Engineer: The target is a helix-turn-helix domain-containing protein from Alicyclobacillus, with this sequence: MYTNMLSVHEVAKILRLPVVTVYELVRKNCLPANRLDQRILISKYDLSVWLQGQNNGQYTGVLPQAPRRFAK

The starting nanobody, numbered sequentially along its chain, is: QVQLVEYGGGSVQAGGYLRLSCVASGSLSSLLLVGWYRQAPGKERELVASINILGGTKYADSVKGRFTISRDNAKNTVYLQMNSLKPEDTAVYYCAAGENVFSPNPYWGQGTQVTVSS

Predicted starting complex, target first:
Amino acid sequence: MYTNMLSVHEVAKILRLPVVTVYELVRKNCLPANRLDQRILISKYDLSVWLQGQNNGQYTGVLPQAPRRFAK
Amino acid sequence: QVQLVEYGGGSVQAGGYLRLSCVASGSLSSLLLVGWYRQAPGKERELVASINILGGTKYADSVKGRFTISRDNAKNTVYLQMNSLKPEDTAVYYCAAGENVFSPNPYWGQGTQVTVSS
Repeated sequence: MYTNMLSVHEVAKILRLPVVTVYELVRKNCLPANRLDQRILISKYDLSVWLQGQNNGQYTGVLPQAPRRFAK
Repeated sequence: QVQLVEYGGGSVQAGGYLRLSCVASGSLSSLLLVGWYRQAPGKERELVASINILGGTKYADSVKGRFTISRDNAKNTVYLQMNSLKPEDTAVYYCAAGENVFSPNPYWGQGTQVTVSS
């Protein structure tokens, strides 16, 4: 039992993203992941840090913004 | 559509404490990241603290060790416990949240005033 690790499917459910999008984030090294045998596992800690990074830079009074292709 | 309402603001002397609440009109468990921001007169709005759906937190350096953010999904509420308050903490405090990692803060509350007198 890997209580602190999540499958790509579990991450997709949490983030409310298509599974293929999560695989692309991992493949492009945007979301840290571990390979164990033939599985991709994402630690809850790494996902949590990644989520906080989406809100980066807020000390300056500048609100975080989505990438332009998703802001619409 | 999620609506956020802040509660718990008020006036307190320096060294005192307040607890702010941010109540969500939808399921809090659908929000990936909830943050408390503040804006003092003549200053830009700044992030004070945030908490994500996994429970991870982030704090502004100016409030670390004094403020604590937490969430209660059963009550659809995010709290900001503010201890050891200073006059510099005087501001309107807002909560903000989003459901999408690519648009993290589309929803904002109307704000609650916190005033800390020396």

Analyst: All structures and binding changes here come from computer predictions, with nothing measured in a lab.

Engineer: Where does N52D+P106R land relative to the starting nanobody?

Analyst: Above it in predicted binding, so it becomes the parent, the design that further replacements build on. In CDR2, N52 hydrogen-bonds to the side chain and backbone of the target's helical S48. D52 instead bonds to S48 and Q52, still resting against L51; a carboxylate may suit these two donors. In CDR3, neither P106 nor R106 makes lasting contact. The pose also moves, so neither replacement can claim the gain alone.

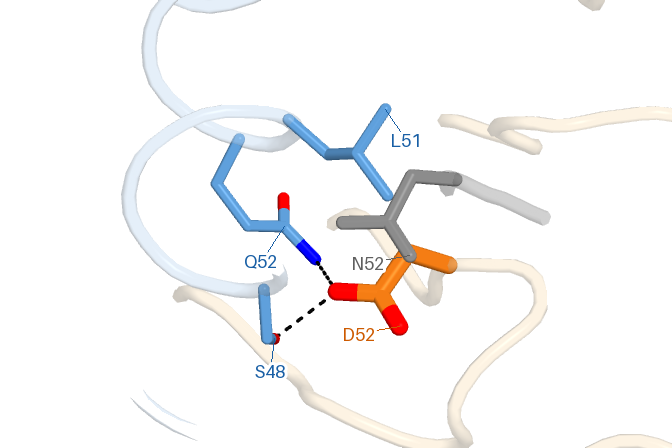
N52D beside target S48, L51 and Q52, with the old side chain gray, the new one orange and target residues blue. In every panel, a dashed line is a polar contact in that particular model; the text goes by what most predictions agree on, which may be fewer bonds.

Engineer: Does K58Y+P104G weaken or strengthen the association?

Analyst: It is predicted to weaken it, so the parent stays. Tyrosine at CDR2 position 58 lies against target Q52, as lysine does. In CDR3, glycine gives up the contact P104 makes with target Q54, and may also loosen the loop.

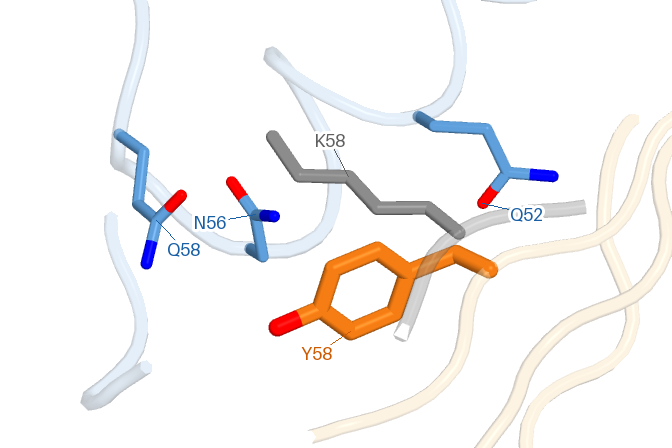
K58Y with target Q52, N56 and Q58.

Engineer: If I53V+N105D were the only difference from the parent, would binding remain the same?

Analyst: No, it is expected to decrease. In CDR2, I53 grazes target I14, R16 and L51, and the shorter valine misses R16. In CDR3, N105 brushes target N55, while aspartate has no regular partner. Binder L33 also loses target L51, which may matter more than these faint contacts.

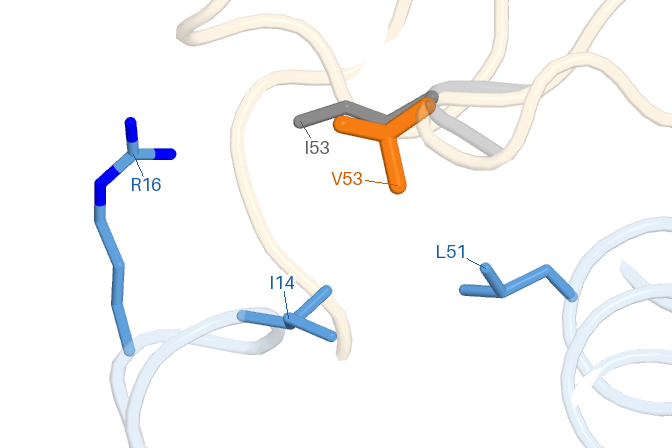
I53V with target I14, R16 and L51.

Engineer: Does L32Q+S50Q strengthen binding?

Analyst: No, modelled binding gets weaker. In CDR1, Q32 keeps leucine's contact with target L15 and adds hydrogen bonds to the backbone of I14 and L15. In CDR2, S50 bonds to target Q52, whereas Q50 bonds to both Q52 and N55. But binder L33 again loses L51. New hydrogen bonds may not repay the cost of taking polar groups out of water and disturbing hydrophobic packing.

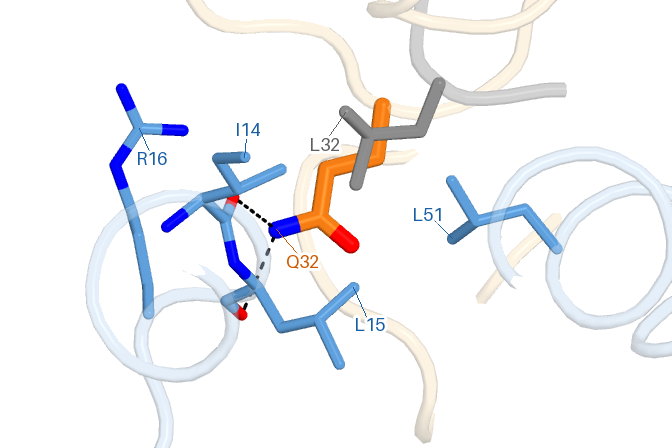
L32Q with target I14, L15, R16 and L51.

Engineer: What's the verdict on V34N+K58Y+E99T?

Analyst: Strongly unfavorable in the prediction. In the parent, V34 in CDR1 has no stable target contact, K58 leans on target Q52, and E99 in CDR3 forms a backbone hydrogen bond with target R16. The variant has no reliable placement, so contacts cannot explain the drop. Asparagine at 34 might disturb the nanobody's own core.

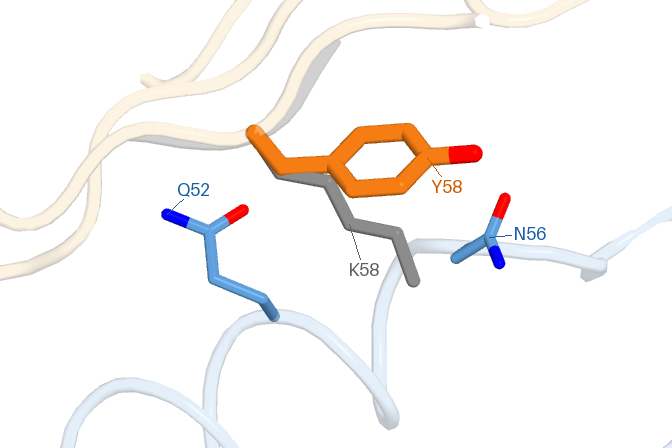
K58Y with target Q52 and N56, the variant superimposed on the parent's pose.

Engineer: How does S30G+L54F rank against the parent?

Analyst: Below it in computed binding. In CDR1, the backbone of S30 hydrogen-bonds to R16 in a target loop, which glycine only skims. In CDR2, L54 sits on target L47 and S48, while phenylalanine also reaches L6, I14, K44 and L51. The wider contact brings no net benefit, perhaps because the ring fits awkwardly or the lost bond outweighs it.

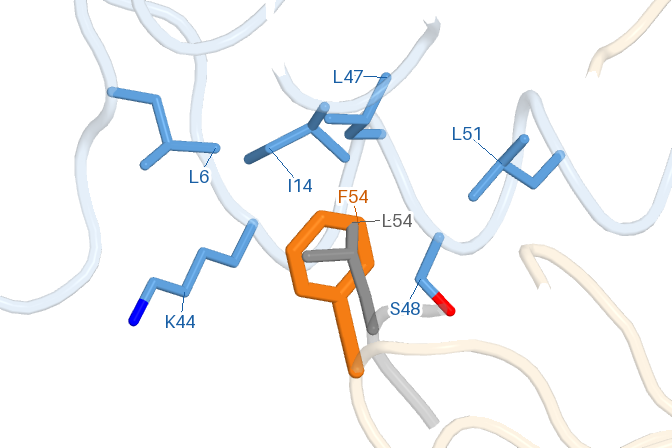
L54F with target L6, I14, K44, L47, S48 and L51.

Engineer: Is the association stronger or weaker with L32E+V101Q+F102D?

Analyst: Far weaker, by prediction, with no dependable pose. In the parent, L32 covers target L15, while in CDR3 V101 meets target L17 and W50, and F102 meets L17 and F70. Putting polar or charged groups against all these hydrophobic partners plausibly removes much of what holds the complex together.

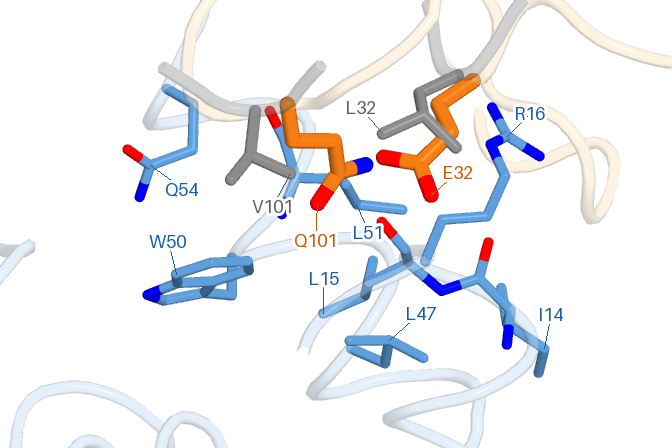
V101Q and L32E with target I14, L15, R16, L47, W50, L51 and Q54, the variant superimposed on the parent's pose.

Engineer: With just K58A+F102D, would binding stay the same?

Analyst: No, it is predicted to fall. Alanine at 58 still touches target Q52. Aspartate at 102 loses phenylalanine's contact with target L17 and hardly reaches F70. A small charged group is a poor match for those greasy side chains, making it the likelier cause.

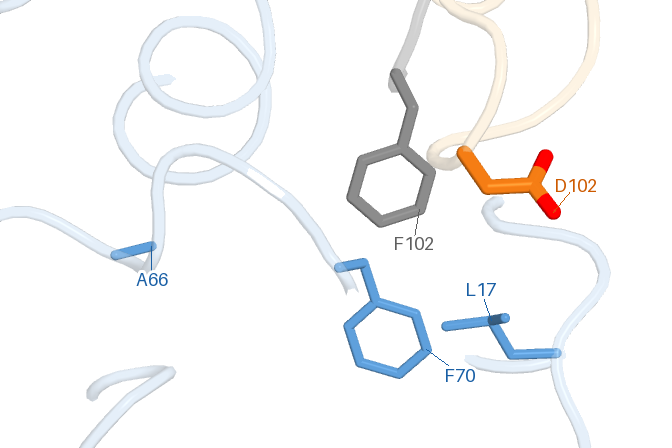
F102D with target L17, A66 and F70.

Engineer: Does L33G+V101T make binding stronger?

Analyst: No, expected binding is much weaker. L33 in CDR1 spans L51, Q52 and N55 on the target helix, and glycine has no side chain to fill that space. Threonine at 101, though close to valine in shape, keeps target W50 but loses L17. Both losses could contribute.

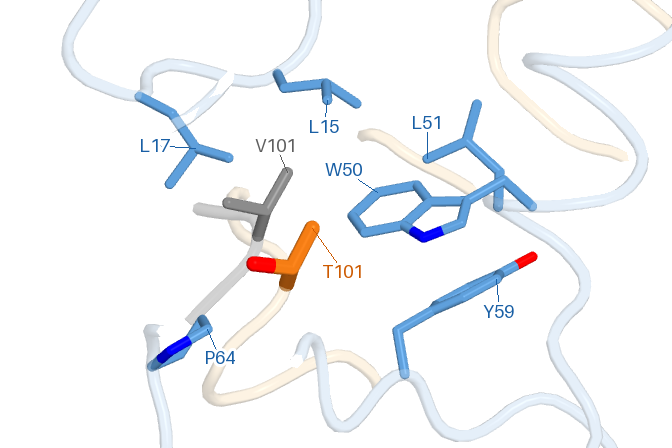
V101T with target L15, L17, W50, L51, Y59 and P64.

Engineer: What's the binding verdict on S30Q+K58L?

Analyst: Indifferent: no real change is predicted, and the parent is kept. Q30 retains serine's bond to target R16, which runs through the binder's backbone. L58 rests on target Q52 as lysine does, suggesting that a positive charge is not essential there.

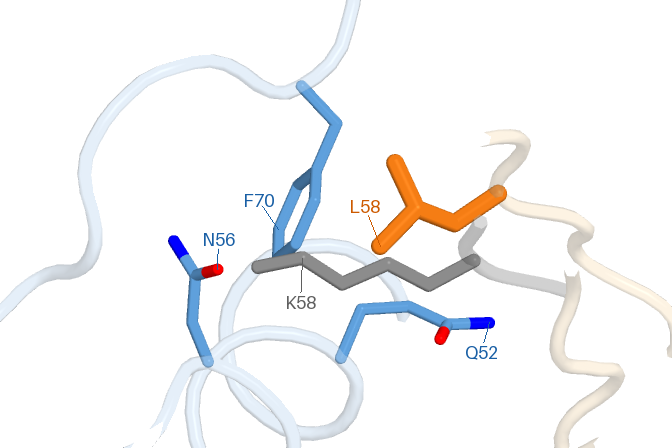
K58L with target Q52, N56 and F70.

Engineer: Where does S30T+L54P land?

Analyst: Far below the parent in modelled binding. T30 keeps the backbone bond to target R16 and adds packing against it. Proline at 54 keeps target L47 but trades S48 for L51. Binder I53 settles onto target I14, while binder L33 loses Q52. Those exchanges hardly explain so large a drop; proline may strain the CDR2 backbone.

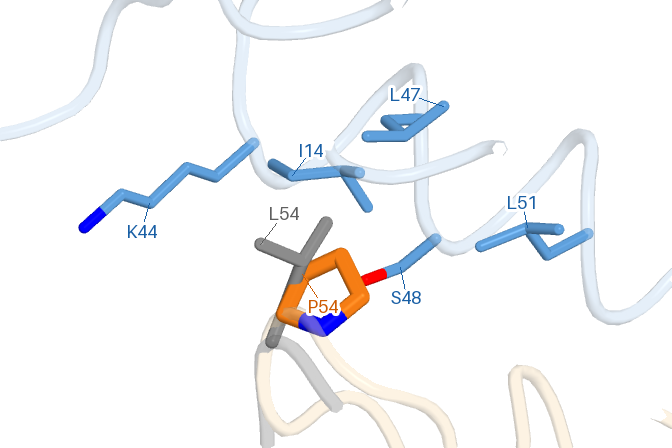
L54P with target I14, K44, L47, S48 and L51.

Engineer: Does L33Y+L54M weaken or strengthen the association?

Analyst: It weakens it greatly in the prediction. Y33 keeps target L51 and N55 and bonds to the L51 backbone, but loses leucine's contact with Q52. M54 keeps target L47 and reaches I14 and K44, leaving S48. Binder K58 gains a bond to the Q52 backbone. The two leucines may simply fit the helix better than these longer side chains.

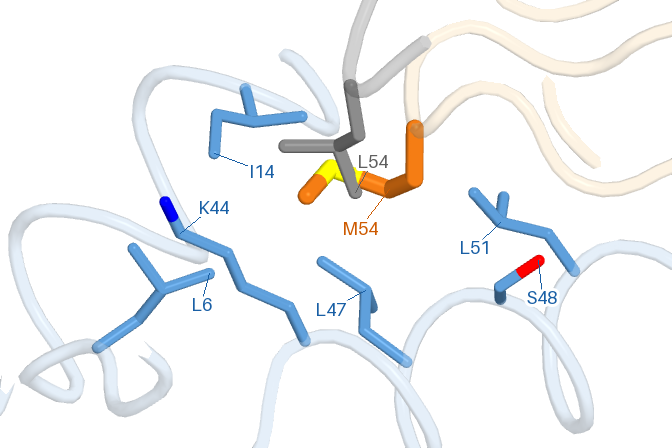
L54M with target L6, I14, K44, L47, S48 and L51.

Engineer: If only L33H+K58E changed, would binding hold steady?

Analyst: No, it is expected to drop sharply. H33 touches and hydrogen-bonds to target N55 but lets go of L51 and Q52. E58 stays against target Q52 and adds a bond to N56. Extra polar contacts again seem a poor exchange for leucine's packing, though the charge reversal at 58 may contribute.

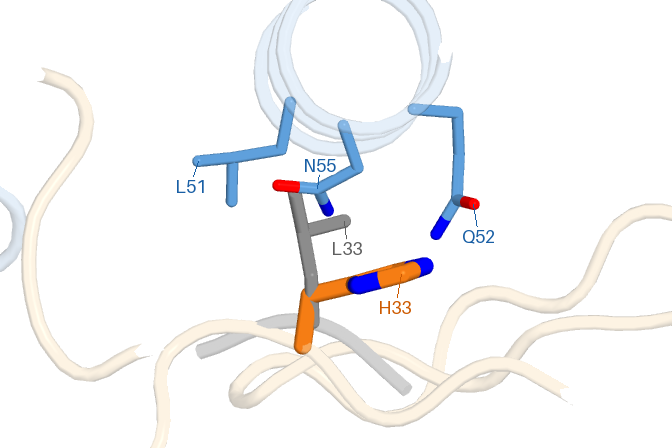
L33H with target L51, Q52 and N55.

Engineer: Does G98K+E99T+F102L, all in CDR3, strengthen binding?

Analyst: Yes, predicted binding is stronger, and this becomes the parent. K98 lies against target Q54, where glycine has no lasting contact, and binder L33 now reaches Q54 too. T99 gives up glutamate's backbone bond to target R16. L102 keeps phenylalanine's hydrophobic contact with target L17 but drops F70. Fuller coverage of the helix may outweigh those losses, though no replacement is isolated.

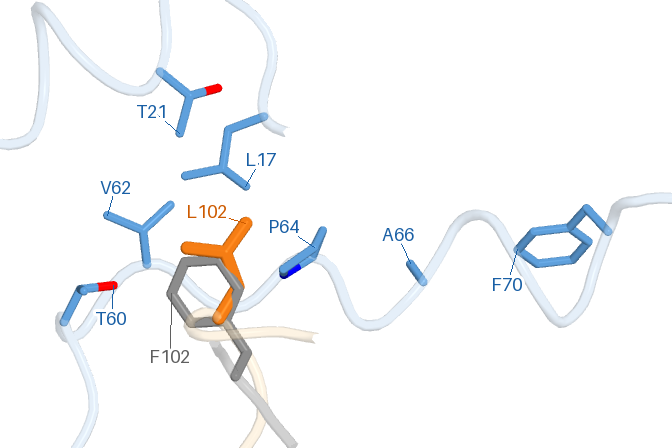
F102L with target L17, T21, T60, V62, P64, A66 and F70.

Engineer: What's the verdict on G56E+K58Q?

Analyst: Unfavorable: computed binding is weaker than the new parent's. In CDR2, E56 keeps glycine's backbone bond to target Q52 and adds contact with S48. Q58 stays on Q52 and bonds to target N55. These additions do not explain the decline, but the pose moves, perhaps to accommodate a side chain at 56.

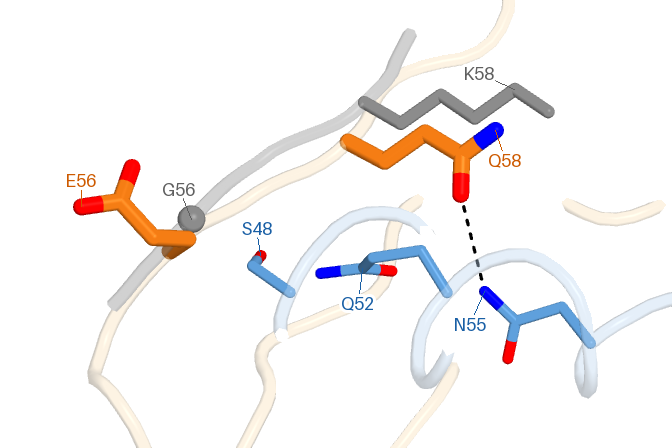
K58Q and G56E with target S48, Q52 and N55.

Engineer: Where does G56N+V101K+L102K land relative to the parent?

Analyst: Far below it in predicted binding. N56 keeps the backbone bond to target Q52, and touches and bonds to S48. Neither lysine holds on to the target, so the contacts of V101 with W50 and L102 with L17 disappear. The pose shifts: binder L33 loses L51 and Q54, and D52 loses its packing on S48. New contacts from binder L32 to target L51 and binder N100 to the R16 backbone apparently cannot compensate.

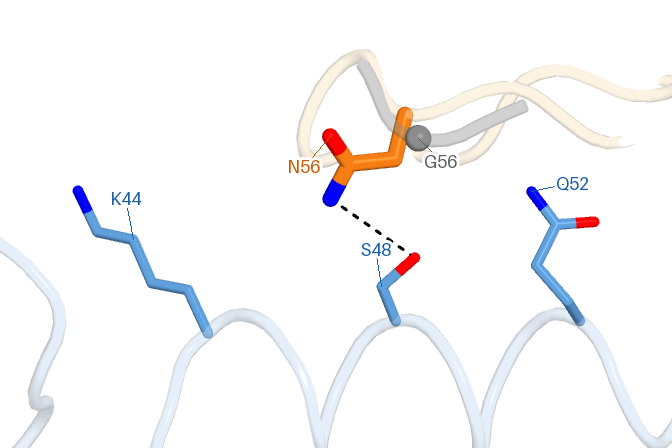
G56N with target K44, S48 and Q52.

Engineer: Which design is best overall?

Analyst: The one carrying N52D+G98K+E99T+F102L+P106R. It has a confidently modelled interface and is predicted to bind far better than the start. Its sequence is: QVQLVEYGGGSVQAGGYLRLSCVASGSLSSLLLVGWYRQAPGKERELVASIDILGGTKYADSVKGRFTISRDNAKNTVYLQMNSLKPEDTAVYYCAAKTNVLSPNRYWGQGTQVTVSS

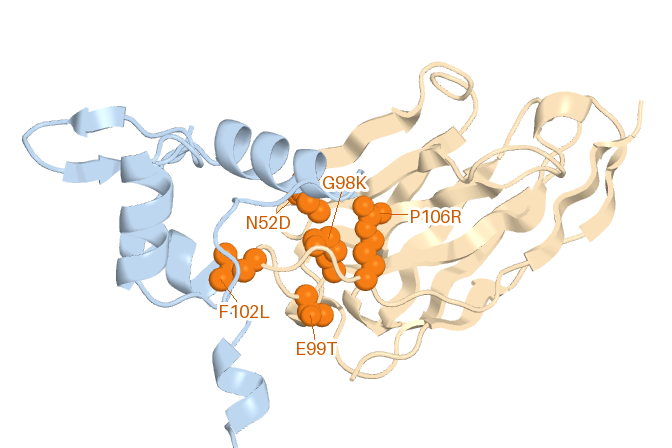
The whole final complex, with the target pale blue, the binder pale orange and side chains that differ from the start as orange spheres.

Engineer: So what does this target want from a binder?

Analyst: The predictions favor close coverage of the target helix from K44 to N55. Binder L33 spans L51, Q52, Q54 and N55, L54 covers K44, L47 and S48, and K98 rests on Q54. Compact hydrophobic side chains suit the neighboring patch: binder L32 on target L15, V101 on W50 and L102 on L17.

Polar groups are favored along the helix's polar edge. Binder D52 bonds to target S48 and Q52, S50 to Q52 and N55, and Y37 and R106 to the N55 backbone. Binder S29 and G56 use their backbones to hold target R16 and Q52. Position 58 appears to accept leucine as well as lysine.

Because the replacements come in groups, individual preferences remain inferences. Still, the predictions argue against polar or charged residues at binder positions 32, 101 and 102, replacing the leucines at 33 and 54, and enlarging G56. They do not reward extra hydrogen bonds that come at the expense of hydrophobic fit.